Side chains at the interface of a minibinder and the ribitol operon repressor

The site on the Klebsiella ribitol operon repressor poses a mixed chemical problem. Its strands and helices present hydrophobic side chains, while arginines and exposed backbone groups nearby call for polar partners. A binder must cover the former without stranding the latter.

Target sequence: MTQVGKMKKITIYDLAELSGVSASAVSAILNGNWKKRRISAKLAEKVTRIAEEQGYAINRQASMLRSKKSHVIGMIIPKYDNRYFGSIAERFEEMARERGLLPIITCTRRRPELEIEAVKAMLSWQVDWVVATGATNPDKISALCQQAGVPTVNLDLPGSLAVGDFG

Starting binder, 87 residues: GDEDESLSEEEIEELLKELDRQYEFNKNMVRAAFKQAIRQIRENGAGSPDAEQRRLLVEIFEELFEGMLEELKEFYEEAKEEIEEAQ

Predicted starting complex, target first:
């Protein structure tokens, strides 16, 4: 495998040359926008395969600058070992991943100080949304996120959902 | 008779009634919580959220809601069996 320009890392321009398409087309394919740009599925598969063979990694920082979105969704839950909150976390992760979102899930153990600490950490990672489930202080979470310009969802289930905790 | 060493029929009936009340209460709480959460996803304007992300989150929450109702039903059925077997 010969690299033009003597670079040790494969660039998007190298992929364009190997694939026989423009760098713009390669970028659109690797960012999941090929259908919107009317790029064929066959070409998208070819470019994706070549990128994998070359070990190309999508530059997350550059993608965030173009879209102003991290595609990261934060979720806090009170306990993993609760039947309901554990199921919510598992299903959320699977469905978010299937839709091109990266879930970051953390457990607060129903401690208000850990809730606030977790939210502040998620905000520092520039998550696109914060989802709070069974939160002890949902209004405080919403206020912190709004100050940071990050939308929140509060799934206001009691932390001791009686049926689920009776097991 | 009152010398029954297990739960009496009256005690079983009382437990089943309380279980039914808890089940209905929890279903209503879950419905309200998810209705409110989906409303928040549609209406929250902080940071000018992406319309596609809103749509994806609504889809996810609709699936989470259905899954939660299934978990409540399964727990109810398990608890009902345990109570009925306590005779």
């Amino acid at each position: 495998m010969t690299q033009v320009g003597k670079m040790k890392k494969i660039t998007i321009y190298d992929l364009a040359e190997l694939s026989g398409v423009s760098a713009s087309a390669v970028s659109a394919i690797l960012n999941g926008n090929w259908k919107k740009r009317r790029i064929s599925a066959k070409l998208a598969e070819k470019v994706t395969r070549i990128a994998e063979e070359q070990g190309y990694a999508i530059n997350r920082q550059a993608s965030m600058l173009r879209s102003k979105k991290s595609h990261v969704i934060g979720m806090i839950i009170p306990k993993y070992d609760n039947r309901y909150f554990g199921s919510i976390a598992e299903r959320f992760e699977e469905m978010a991943r299937e839709r091109g979102l990266l879930p970051i899930i953390t457990c607060t153990r129903r401690r208000p100080e850990l809730e606030i600490e977790a939210v502040k950490a998620m905000l520092s990672w520039q998550v696109d949304w914060v989802v709070a489930t069974g939160a002890t202080n949902p209004d405080k979470i919403s206020a912190l996120c709004q100050q940071a310009g990050v939308p929140t969802v509060n799934l206001d289930l009691p932390g001791s959902l009686a049926v689920g905790d009776f097991g | 008779g009152d010398e029954d060493e297990s739960l009496s029929e009256e005690e079983i009936e009382e437990l089943l009634k309380e279980l039914d009340r808890q089940y209905e209460f929890n279903k209503n709480m879950v419905r309200a919580a998810f209705k409110q959460a989906i409303r928040q996803i549609r209406e929250n304007g902080a940071g000018s959220p992406d319309a596609e992300q809103r749509r994806l989150l609504v889809e996810i929450f609709e699936e989470l809601f259905e899954g939660m109702l299934e978990e409540l039903k399964e727990f109810y059925e398990e608890a009902k069996e345990e109570i009925e077997e306590a005779q």

The binder meets the site with two helices and the loop between them. Each mutant is made from the running best and compared with it, and edited positions always belong to the binder. All structures and effects on binding described here come from computation, with none measured in a laboratory.

1. F to D at position 75. The predicted effect is positive. In the second helix, F75 lies against target R83 and V163. D75 forms a salt bridge with R83 and a hydrogen bond to target Y84, while binder E71 and E78 give up their bridges to R83. A short carboxylate seems to suit this polar spot better than a phenyl ring. This mutant becomes the running best.

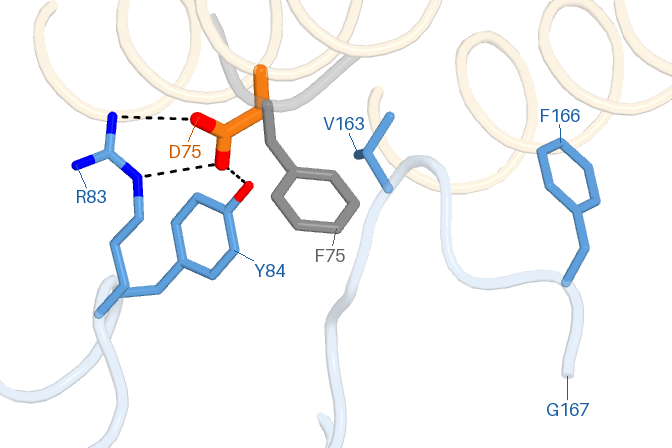
F to D at position 75 near target R83, Y84 and V163, with the old side chain gray, the new one orange and target residues blue. Only one of the repeated predictions is pictured each time, with dashes for its possible hydrogen bonds; the text counts only contacts that most of the models share.

2. I to Y at position 41 and A to L at position 46. This mutant underperforms badly in silico. I41, in the first helix, touches target V153, and A46, in the loop, touches target P151. With both enlarged, the binder can no longer be placed reliably on the target. Crowding is plausible, but neither edit can be singled out.

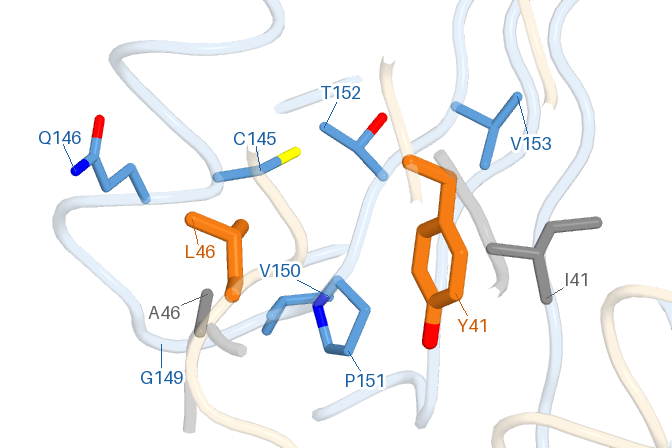
I to Y at position 41 and A to L at position 46, with target G149, P151 and V153.

3. Q to E at position 40 and A to E at position 79. The pair is expected to reduce affinity. In the first helix, E40 keeps the hydrogen bond from Q40 to the backbone of target N154 but loses the packing against that residue. Near the end of the second helix, E79 reaches target V163, where A79 only grazed G164. Binder L15 and E18 also let go of target F166. Neither new charge finds a salt bridge, which may contribute.

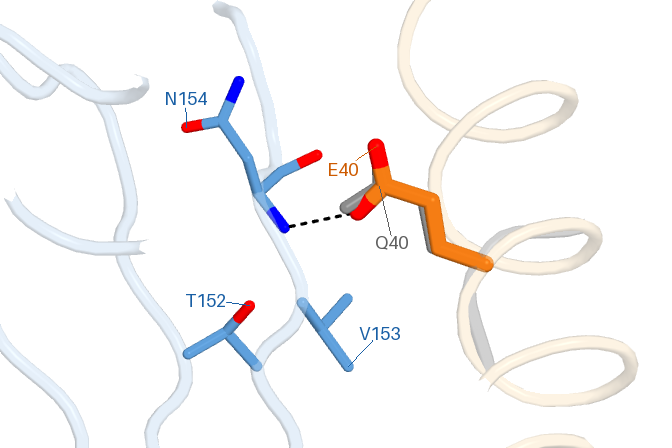
Q to E at position 40, with target T152, V153 and N154.

4. E to G at position 18 and F to L at position 34. The predicted effect is strongly negative. These first-helix residues originally touch target F166 and L155, respectively, and neither replacement holds a lasting contact. Binder F65 picks up L155, but binder A37 loses it. Glycine may loosen the helix and leucine may underfill the space left by the ring, though their shares are unknown.

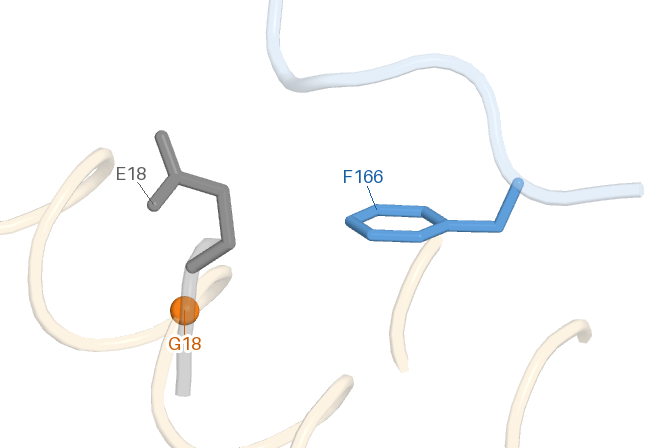
E to G at position 18, with target F166.

5. N to F at position 26 and D to W at position 75. The mutant is predicted to bind more weakly. In the first helix, F26 retains target L161 and adds F166, but lacks the hydrogen bond from N26 to the backbone of target A162. W75 rests against target G164, abandoning R83 and Y84. Losing those polar links is a likely cost, although the two edits are not separated.

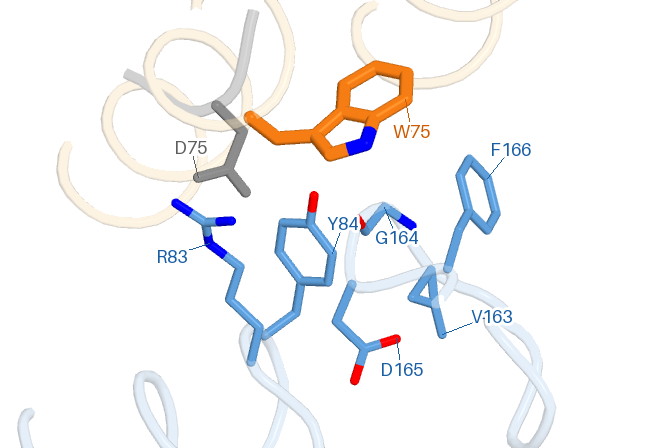
D to W at position 75, with target R83, Y84 and G164.

6. E to Q at position 63. Predicted binding is essentially unchanged. This second-helix residue stays against target M95 but loses its salt bridge to target R99. That bridge appears dispensable, perhaps because binder E59 already pairs with the same arginine. The running best stays as it is.

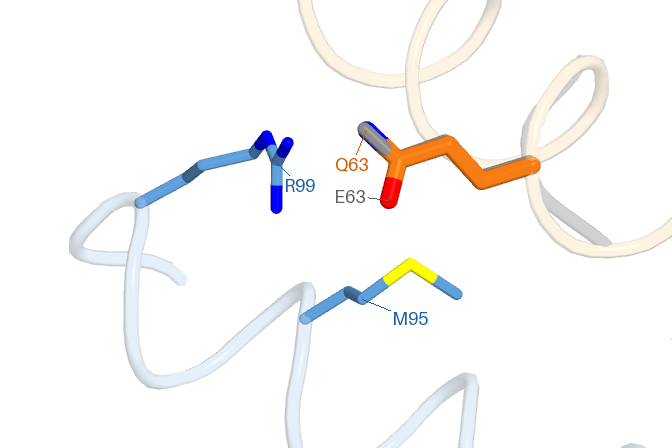
E to Q at position 63, with target M95 and R99.

7. A to P at position 46. The edit is predicted to diminish binding. A46 leans on target P151, whereas proline keeps no regular contact with the target. Binder N44 and R54 gain contacts with target W129, yet these do not compensate. Proline restricts the backbone and may force the loop into a less suitable shape.

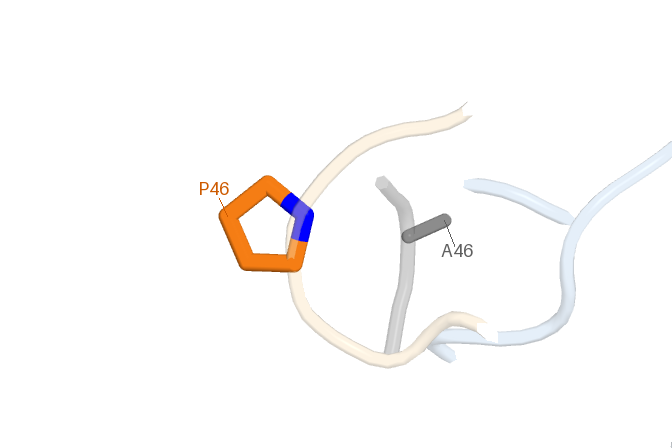
A to P at position 46, with the old binder laid onto the new pose and no target residue near enough to draw.

8. L to M at position 57. The mutant underperforms in silico. In the second helix, M57 keeps target W129 and extends to target I73. Elsewhere, binder A37 separates from target L155, and binder A46 from P151. The longer, more flexible side chain may gain its reach at the expense of the surrounding fit.

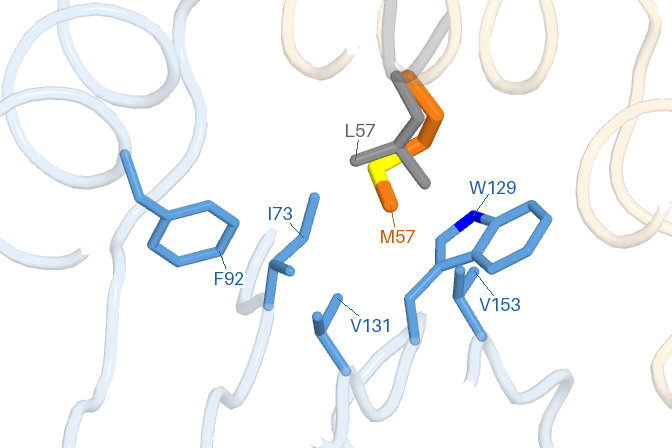
L to M at position 57, with target I73 and W129.

9. A to Q at position 46. The predicted effect is neutral. Glutamine keeps target P151, adds Q146 and V150, and hydrogen bonds to the V150 backbone. The loop can evidently accommodate a longer side chain here, but the cost of ordering and desolvating it may cancel the extra contacts. Alanine is retained.

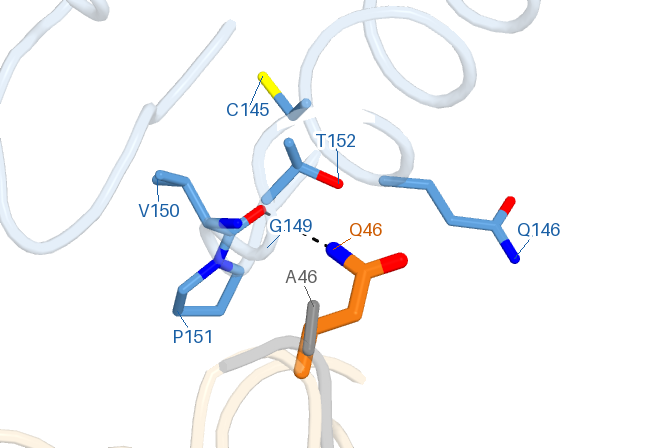
A to Q at position 46, with target Q146, V150 and P151.

10. Q to N at position 40 and E to H at position 71. Together these are expected to reduce affinity. N40, one methylene shorter, loses the hydrogen bond to the backbone of target N154. In the second helix, the new histidine preserves the glutamate's contact with target Y84 and its hydrogen bond to S87. The lost reach at position 40 is the more visible defect, but removing a negative charge near target arginines could also matter.

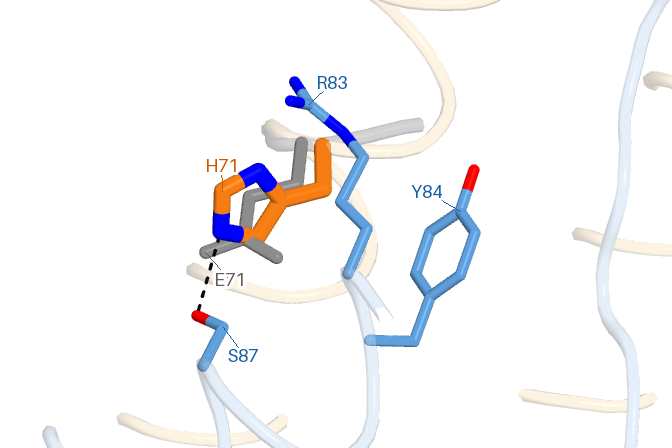
E to H at position 71, with target R83, Y84 and S87.

11. N to Y at position 26 and E to Q at position 63. This mutant is predicted to bind more tightly. Y26 trades the hydrogen bond to the backbone of target A162 for a ring spread across L161, A162 and V163, and binder M29 gains target L157. Q63 again keeps target M95 without the bridge to R99. Since that edit alone was neutral in mutant 6, the tyrosine probably supplies the gain by covering this nonpolar loop. Both edits pass into the running best.

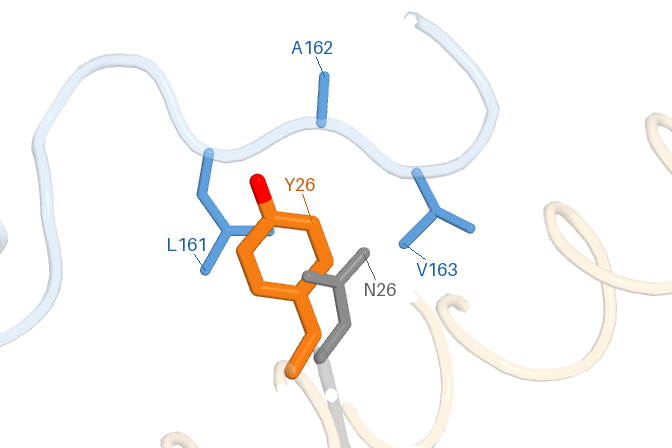
N to Y at position 26, with target L161, A162 and V163.

12. P to V at position 49. The predicted effect is negative. Both side chains touch target W129 and P151, so the direct contacts do not explain it. Binder A46 loses target G149 and M29 loses L157, hinting that proline helps set the shape of the loop just before the second helix.

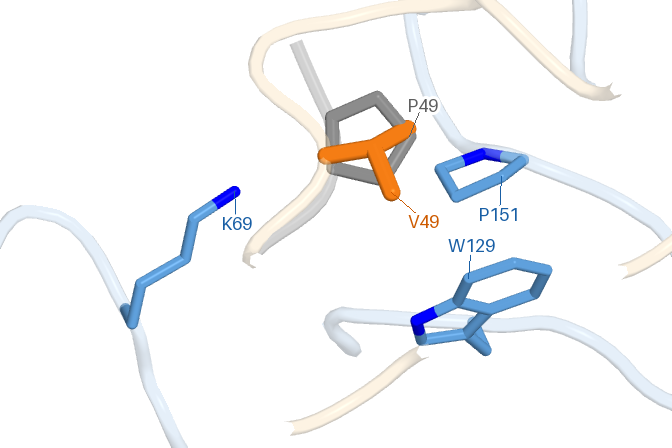
P to V at position 49, with target K69, W129 and P151.

13. A to G at position 37. The edit is expected to reduce affinity sharply. The alanine methyl, on the first helix, sits against target L155, while glycine only skims that strand. The backbone hydrogen bond between binder G47 and target G149 also disappears. Removing one methyl probably both leaves a gap and makes the helix less stable.

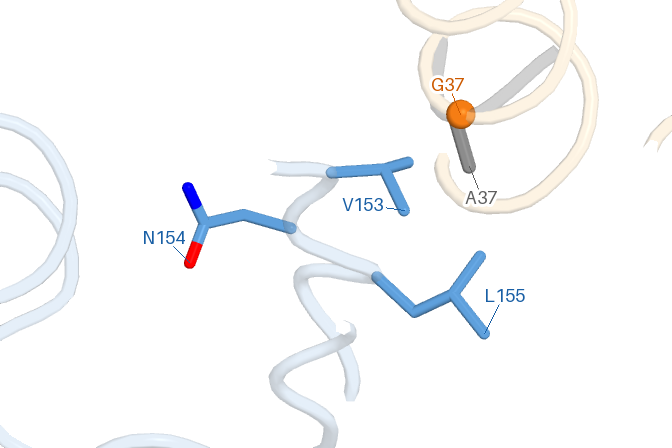
A to G at position 37, with target V153, N154 and L155.

14. S to L at position 48. The mutant is predicted to bind more weakly. Either loop residue only brushes target K69, so local contacts offer no explanation. Far away, binder E18 and Q22 lose their hold on target F166, V163 and G164. Leucine may disturb the loop while finding nothing to bury itself against.

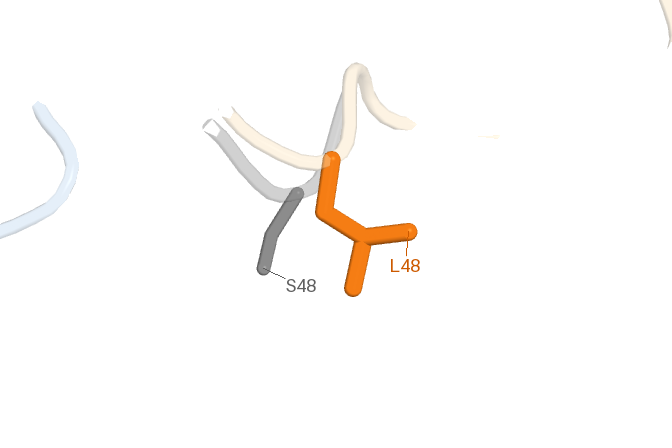
S to L at position 48, with no target residue near enough to draw.

15. D to S at position 75. This edit is predicted to diminish binding. Serine hydrogen bonds to target R83 and Y84 but gives up the salt bridge and the contact with V163. Binder E71 and E78 resume their bridges to R83 without making up the loss. Taken with the phenylalanine and tryptophan variants, this suggests that the position wants a compact negative charge, beyond mere polarity.

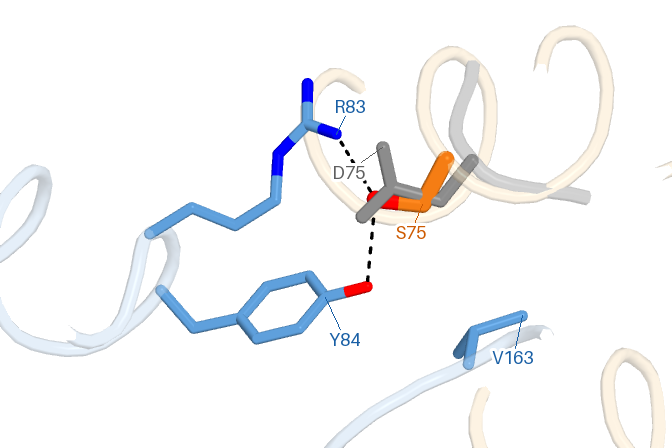
D to S at position 75, with target R83, Y84 and V163.

16. L to V at position 64. The mutant underperforms by a wide margin in silico. L64, midway along the second helix, touches target I88, R91 and M95. Valine keeps the first two and exchanges M95 for F92, while binder M29 and A37 lose target L157 and L155. Shorter and less favorable in a helix, valine probably upsets packing across the center of the interface.

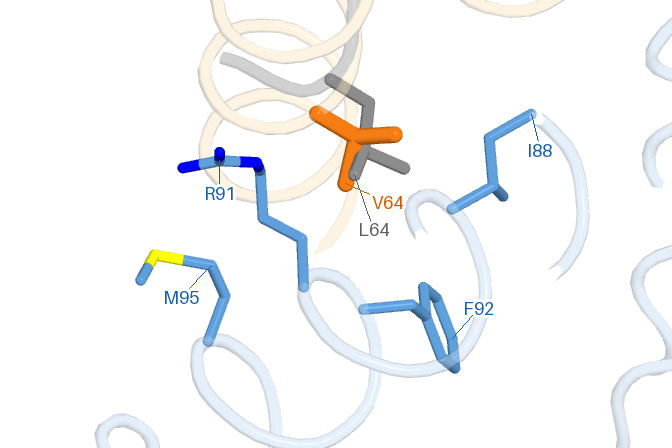
L to V at position 64, with target I88, R91, F92 and M95.

17. Y to H at position 26. The predicted effect is negative. Histidine touches the same target L161, A162 and V163 and even restores the hydrogen bond to the A162 backbone, but binder M29 loses target L157. As with asparagine, that bond seems worth less than the coverage of a larger, less polar ring.

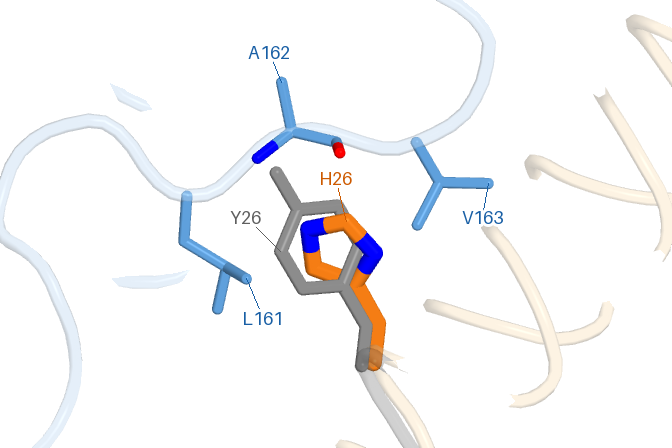
Y to H at position 26, with target L161, A162 and V163.

18. L to K at position 56. The edit is expected to reduce affinity. Early in the second helix, lysine keeps the leucine's contacts with target R99 and L101 and adds a hydrogen bond to the R99 backbone. However, it brings a positive charge beside an arginine and covers L101 with a less hydrophobic chain, which may outweigh that bond.

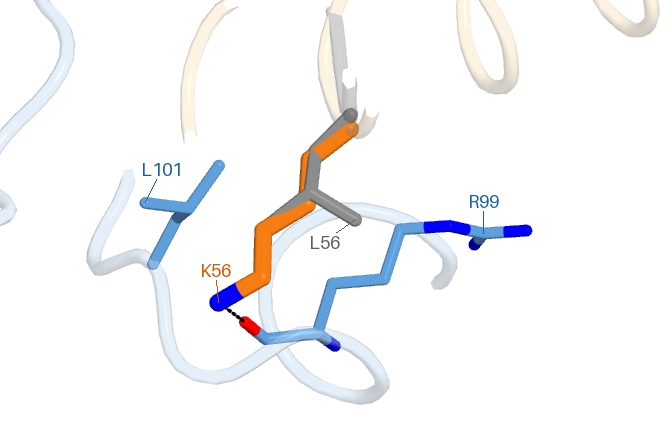
L to K at position 56, with target R99 and L101.

The best design overall is mutant 11, which carries N to Y at position 26, E to Q at position 63 and F to D at position 75. It outperforms the starting binder in silico, and its interface is modelled with confidence.

Final sequence: GDEDESLSEEEIEELLKELDRQYEFYKNMVRAAFKQAIRQIRENGAGSPDAEQRRLLVEIFEQLFEGMLEELKEDYEEAKEEIEEAQ

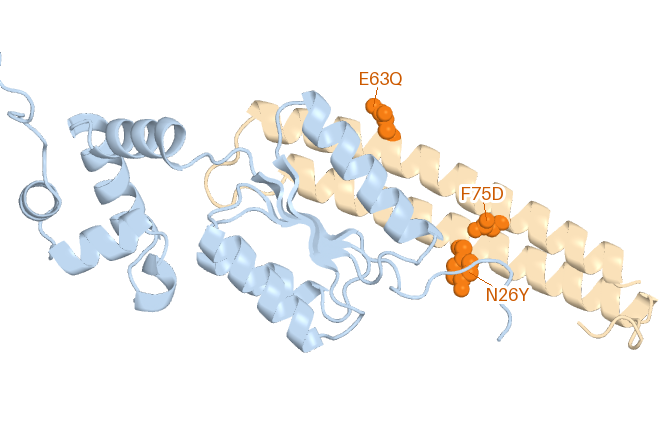
The whole final complex, with the target pale blue, the binder pale orange and the side chains that differ from the start as orange spheres.

For this target, the predictions favor a closely fitted hydrophobic center: binder A37 against target L155, L64 against I88 and M95, and L57 against W129. Binder F34 and I41 also line the target strand, although each was changed only alongside another edit. Around that center, the predictions favor tyrosine at position 26 over target L161 to V163, aspartate at 75 beside target R83 and Y84, leucine at 56 against target L101, and proline at 49 in the loop. Position 63 accepts glutamate or glutamine, and position 46 alanine or glutamine.

They argue against shrinking the central side chains, putting proline at 46 or leucine at 48, enlarging 41 and 46 together, and placing a positive charge next to target R99. An added hydrogen bond is not enough to raise predicted affinity here unless the side chain also suits its neighbors in size and charge.